# Designing a minibinder against phytohormone-binding protein CSBP

The binder covered a patch of CSBP where an arginine-rich helix lay beside two loops, presenting both charged and nonpolar side chains.

Target sequence: MVKEFNTQTELSVRLEALWAVLSKDFITVVPKVLPHIVKDVQLIEGDGGVGTILIFNFLPEVSPSYQREEITEFDESSHEIGLQVIEGGYLSQGLSYYKTTFKLSEIEEDKTLVNVKISYDHDSDIEEKVTPTKTSQSTLMYLRRLERYLSNGSA

Starting binder, 91 residues: NYYKKVLNEAIAKAEKEMEKLIEKAEKAGKFDKDDVMWDIQEAFVLLAIKAGAKLTSPKDKEKFKAERSKAKKTFKATANKKLEEIEKALQ

Predicted starting complex, target first:
Amino acid sequence: MVKEFNTQTELSVRLEALWAVLSKDFITVVPKVLPHIVKDVQLIEGDGGVGTILIFNFLPEVSPSYQREEITEFDESSHEIGLQVIEGGYLSQGLSYYKTTFKLSEIEEDKTLVNVKISYDHDSDIEEKVTPTKTSQSTLMYLRRLERYLSNGSA
Amino acid sequence: NYYKKVLNEAIAKAEKEMEKLIEKAEKAGKFDKDDVMWDIQEAFVLLAIKAGAKLTSPKDKEKFKAERSKAKKTFKATANKKLEEIEKALQ
Repeated sequence: MVKEFNTQTELSVRLEALWAVLSKDFITVVPKVLPHIVKDVQLIEGDGGVGTILIFNFLPEVSPSYQREEITEFDESSHEIGLQVIEGGYLSQGLSYYKTTFKLSEIEEDKTLVNVKISYDHDSDIEEKVTPTKTSQSTLMYLRRLERYLSNGSA
Repeated sequence: NYYKKVLNEAIAKAEKEMEKLIEKAEKAGKFDKDDVMWDIQEAFVLLAIKAGAKLTSPKDKEKFKAERSKAKKTFKATANKKLEEIEKALQ
């Protein structure tokens, strides 16, 4: 049975600016903001909407060395995007299911709430490093780096 | 070994950046260890990649990447230990 883990963060950025980067420009932005982890991101199939397949290629010292993801949810009006791991990455580390869903909500003109839902499952016990408590910390750090990226570009 | 010289120079620069980041965190009186570790690791990797771009031999590039990976592990462990000591001292 698929389990859920929910967390959130507030970022000092305009909602539409964050949405553009998080949902569309991430192919070029992810390697820029996580240059010590992600070598590149490649569009394999699709146009950026639901069903789009991507490969995140990691630096050689990262193991596993890649993660294939599918965009399974994409809603411009509610600012929601879901990306499911379909091969490699966390699925090579004991998880049988892993999906991250982001939903953005405006708190103020320059302040956005990001809700992060991690949907996951595993057949056997998993190591602490791949628990959603730990993996969500990496996701939240990525969001903080997007915030920094947008702030430097806005200044 | 030119690739080793290039890597060692990058490591030295990364160590200076680490010292600056740790000093800033210490002066602030509180810090998020994960955030500082992220900045420190990023500095190491970016400096090492920049240095490795100077290499032209495919064999040297391969050896450089392997040694970079080993050096990163040591560098990360050193940074984590220093931040843990400062974290404890600030309590």

The target's helix carried Q137, S138, M141, R144, R145 and R148. One loop carried P35 and H36, and the other L59, P60 and E61.

Each step changed the incumbent, the best binder so far. All structures, and all effects on binding, were computed rather than measured.

## 1. D34L, K65L and K72Y

Binder D34, in helix 2, only grazed target M141. In helix 3, K65 had no stable contact and K72 brushed target E61. The variant was predicted to perform far better than the starting design and became the incumbent.

Binder L34 packed against target Q137 and M141, L65 against P60, and Y72 against E61. Burying more surface probably helped, although no single change could be credited.

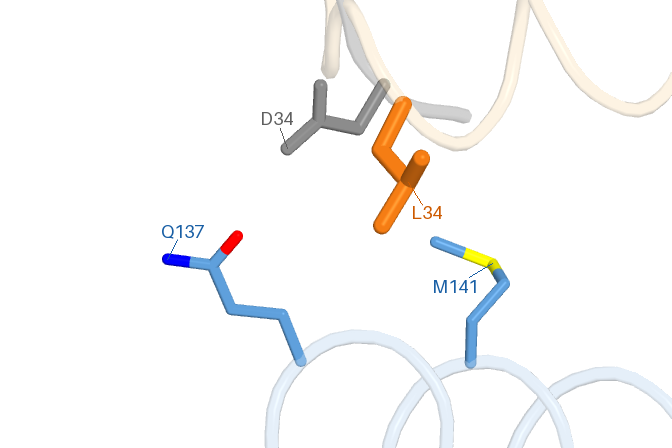
D34L beside target Q137 and M141, with the old side chain gray, the new one orange and target residues blue. Throughout, dashed lines are the polar contacts of just the one model drawn; the description keeps to bonds found in a majority of the models.

## 2. L34P, D39H and E42G

Along helix 2, L34 covered target Q137 and M141, D39 formed salt bridges with target R145 and R148, and E42 met target P35 and R145. These changes were predicted to strongly disfavor binding and were dropped.

No reliable pose emerged. Proline and glycine may have destabilized the helix, while the arginines lost acidic partners.

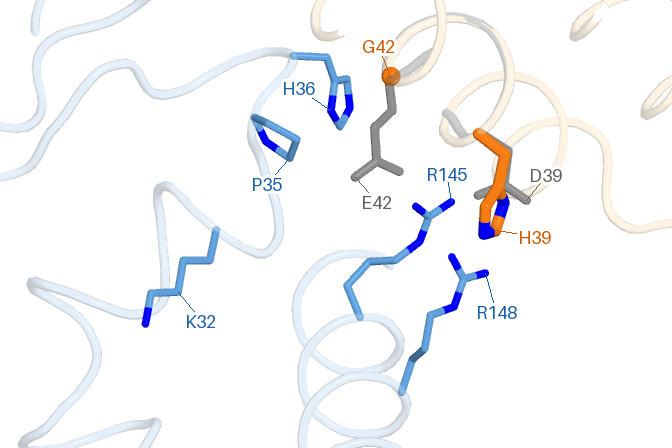
E42G and D39H overlaid on the earlier pose, near target P35, H36, R145 and R148.

## 3. D35F, Q41N and E42K

Also in helix 2, D35 touched target M141 and paired with R145 and R148, Q41 lay against target H36, and E42 paired with target R145. Predicted recognition was far poorer, so the incumbent stayed.

The binder could not be placed with confidence. Removing two acids and adding lysine plausibly made it a poor match for the arginines.

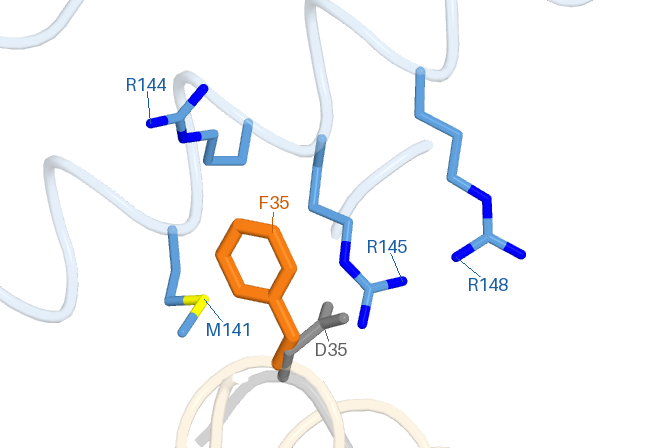
D35F with target M141, R144, R145 and R148.

## 4. D32Y, E42V and L65M

Binder loop residue D32 skimmed target M141, E42 contacted target P35 and R145, and L65 rested on target P60. The variant was computed to perform on par with the incumbent and was not adopted.

Y32 packed against target M141, V42 against P35 and H36, and M65 against P60. The E42 salt bridge seemed dispensable, at least with new packing to offset its loss.

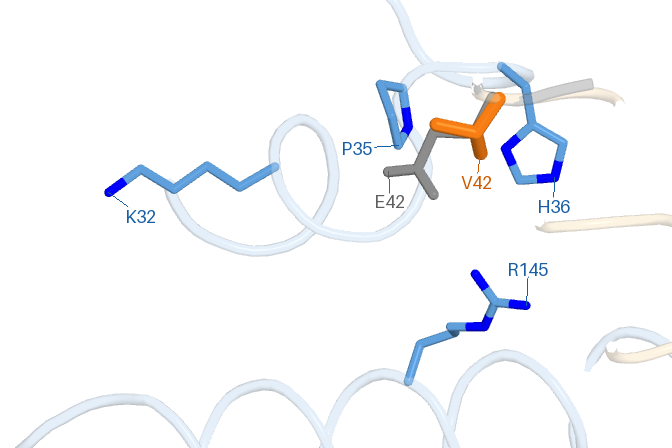
E42V with target K32, P35, H36 and R145.

## 5. D39A, L46F and L65F

Binder D39 bridged target R145 and R148, while L46 and L65 sat on target P35 and P60, respectively. In the model, the changes heavily disfavored binding, and they were discarded.

There was no dependable complex to inspect. Lost salt bridges or crowding by the aromatic rings could have been responsible.

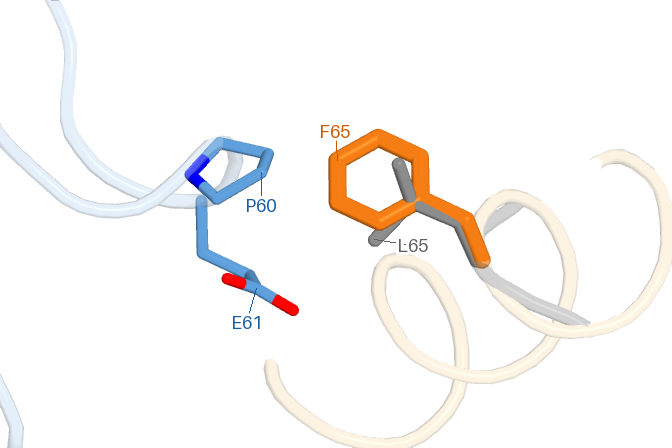
L65F overlaid on the earlier pose, near target P60 and E61.

## 6. E9K and Q41M

E9, in binder helix 1, made no lasting contact, and Q41 leaned on target H36. Predicted recognition was better, and both changes were carried forward.

K9 also lacked a steady partner, and M41 still met target H36. Methionine may have suited the ring better than a polar amide did, but the contacts left the gain unexplained.

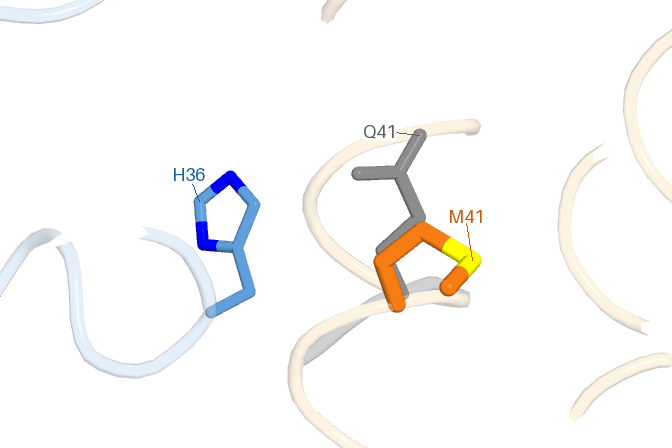
Q41M beside target H36.

## 7. D35P and L65P

Binder D35 engaged target M141 and R145, and L65 covered target P60. The variant was predicted to perform far worse than the incumbent and was set aside.

Its placement was uncertain. Proline lacks a backbone amide hydrogen, so it may have disrupted both contacting helices.

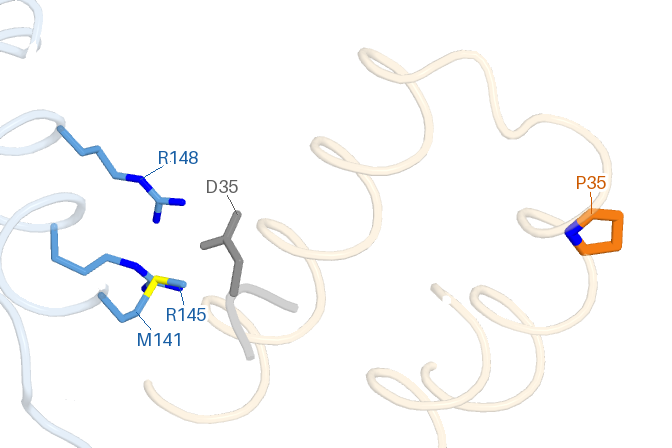
D35P overlaid on the earlier pose, near target M141, R145 and R148.

## 8. W38Q and S69H

W38, in binder helix 2, spanned target L34, H36, I37, S138, M141 and R145. S69, in helix 3, grazed target E61. The pair was computed to sharply disfavor binding and was not kept.

No convincing pose was found. Losing the broad indole surface was one possible cause, and extra bulk at position 69 another.

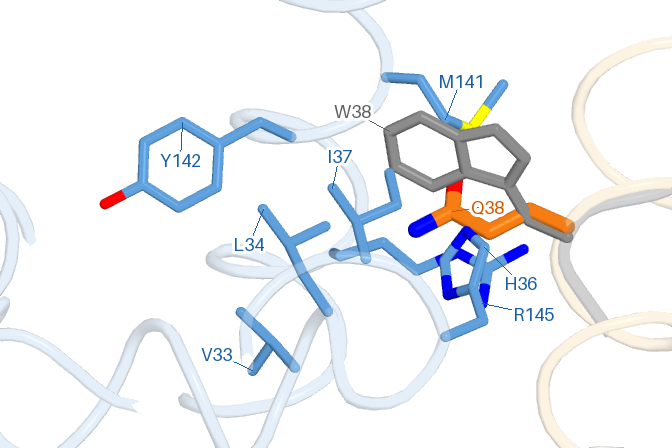
W38Q overlaid on the earlier pose, among target L34, H36, I37, M141 and R145.

## 9. D35E and W38S

Binder D35 and W38 both touched target M141 and R145, and W38 also reached the H36 loop. Modelled recognition was poorer, leaving the incumbent in place.

E35 paired with target R148, while S38 touched M141 and hydrogen-bonded to R145. Binder M41 and V45 lost their respective contacts with target H36 and L59, suggesting that helix 2 had shifted.

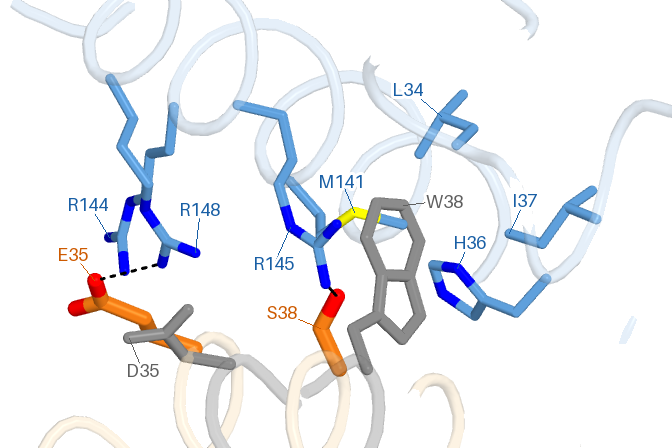
W38S and D35E with target H36, M141, R145 and R148.

## 10. E42K and L46F

Binder E42 and L46 both lay on target P35, and E42 also paired with R145. The variant was expected to perform far worse than the incumbent and was dropped.

K42 still touched target P35 but formed no salt bridge, F46 had no stable contact, and D39 lost target R148. Charge repulsion and a poorly fitting ring were both plausible causes.

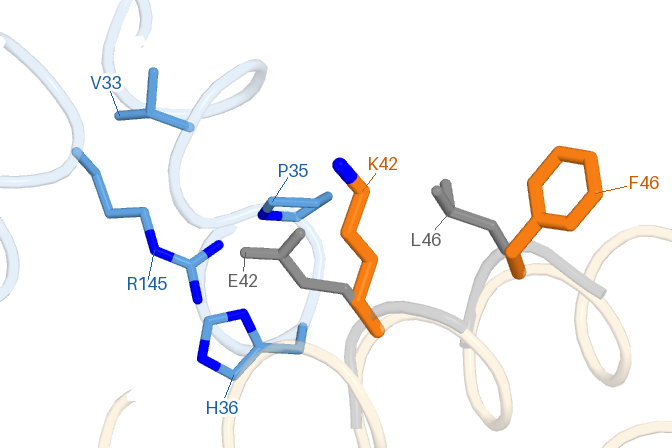
E42K and L46F with target P35, H36 and R145.

## 11. L34H, W38Q and S69K

Binder L34 covered target Q137 and M141, W38 spanned the target's helix and H36 loop, and S69 brushed target E61. The changes were predicted to greatly disfavor binding, and none was retained.

H34 kept the leucine's partners, Q38 touched target M141 and hydrogen-bonded to H36, and K69 reached target P60. Binder D35 left target M141 and R145 for R144. The new polar contacts apparently did not repay what was lost.

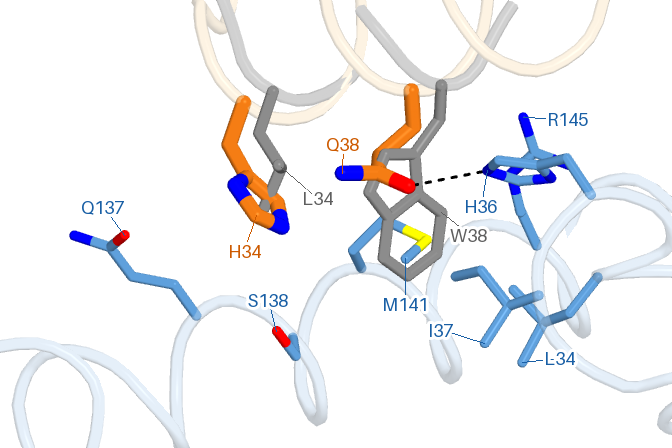
W38Q and L34H with target H36, Q137, M141 and R145.

## 12. V6I, L34D and W38E

V6, in binder helix 1, had no steady partner, whereas binder L34 and W38 packed around target M141. Computed recognition was poorer, and the incumbent remained.

I6 gained no contact, and D34 only skimmed target Q137 and R144. E38 touched target M141 and hydrogen-bonded to H36, while D35 again turned to target R144. Reduced nonpolar packing probably contributed.

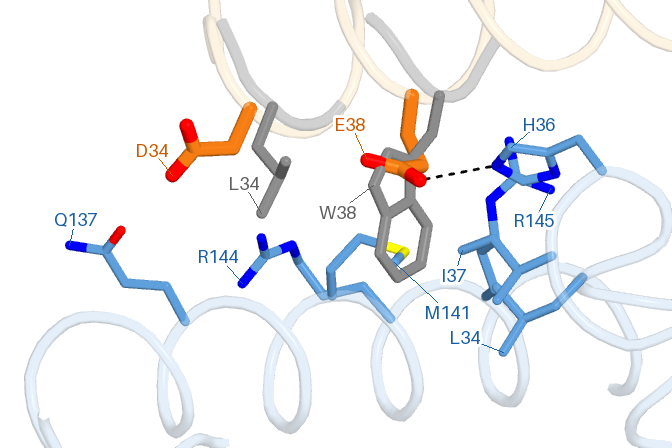
W38E and L34D with target H36, Q137, M141 and R144.

## 13. V45H, R68Y and S69H

Binder V45 nestled against target H36 and L59. In helix 3, R68 formed a salt bridge with target E61, which S69 lightly touched. The variant was predicted to perform far worse than the incumbent and was discarded.

No trustworthy pose resulted. Histidine may have crowded the valine's site, and tyrosine could not replace the arginine's charge.

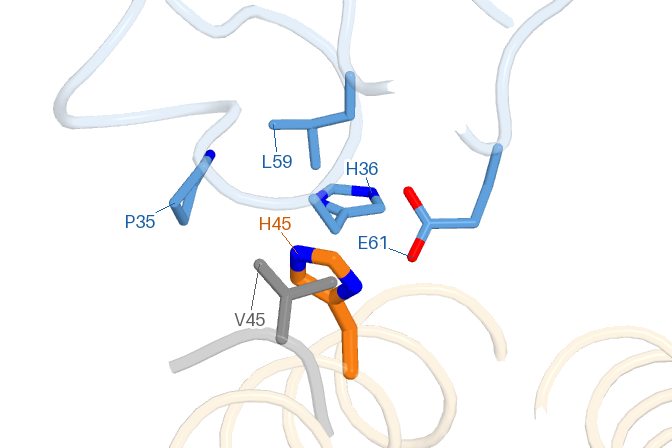
V45H with target P35, H36, L59 and E61.

## 14. W38S, I49R and F75L

Binder W38 packed broadly between the target's helix and H36 loop. I49, in helix 2, and F75, in helix 3, had no lasting target contact. Together the changes were predicted to favor binding, and the variant became the incumbent.

S38 packed against target H36 and M141, hydrogen-bonded to H36 and made a backbone hydrogen bond with R145. R49 grazed target P35, and L75 had no steady partner. Binder L34 gained target S138, while D35 moved to target R144.

Serine may have allowed a closer fit. However, W38S had also appeared in the poorer variant of step 9, so the accompanying changes evidently mattered.

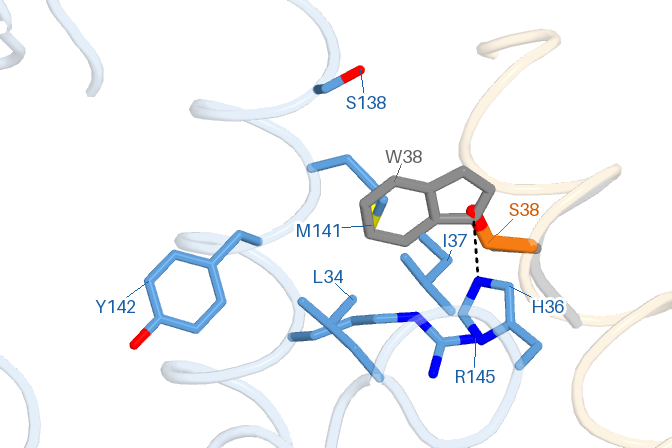
W38S with target H36, S138, M141 and R145.

## 15. D35E, S38D and Y72Q

Binder D35 paired with target R144, and S38 met target H36, M141 and R145. Y72 lay on target E61 and hydrogen-bonded to the H36 backbone. Predicted recognition was far poorer, and the changes were dropped.

E35 and D38 formed salt bridges with target R148 and R145, respectively, but Q72 had no stable contact. Binder L34, M41 and V45 also lost some packing. These losses seemingly outweighed the new charge pairs.

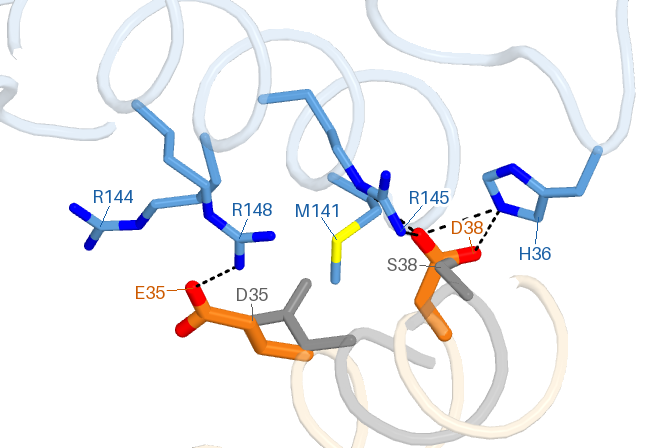
S38D and D35E with target H36, M141, R144, R145 and R148.

## What the target wants from a binder

The best design came from step 14 and was predicted to bind far better than the start. It carried E9K, D34L, W38S, Q41M, I49R, K65L, K72Y and F75L.

Final binder: NYYKKVLNKAIAKAEKEMEKLIEKAEKAGKFDKLDVMSDIMEAFVLLARKAGAKLTSPKDKEKFLAERSKAYKTLKATANKKLEEIEKALQ

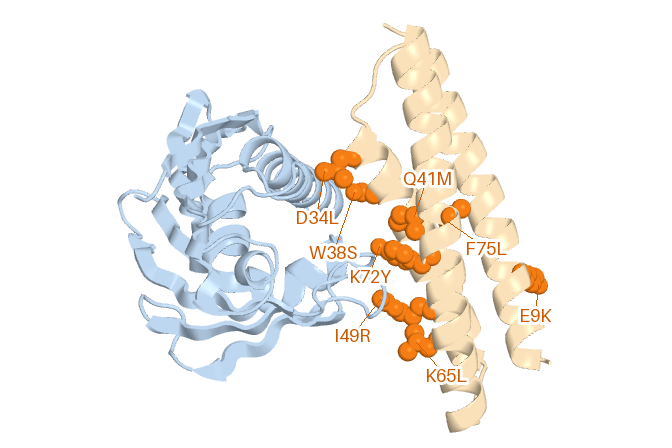
The final complex, with the target pale blue, the binder pale orange and side chains that differ from the start as orange spheres.

Because changes always came in groups, preferences at single positions remained inferences. Facing the target's arginines, the predictions favored aspartates at binder positions 35 and 39, with glutamate or possibly valine at 42. They favored nonpolar packing nearby: binder L34 on target Q137 and M141, and binder M41, V45 and L46 over target P35 and H36. Position 38 accommodated tryptophan or, alongside I49R and F75L, serine. On helix 3, the favored design placed L65 on target P60, with R68, S69 and Y72 around target E61.

The predictions argued against variants with proline in the contacting helices, lysine at 42, glutamate at 35 or phenylalanine at 46, and against those that gave up the packing of binder L34 or Y72.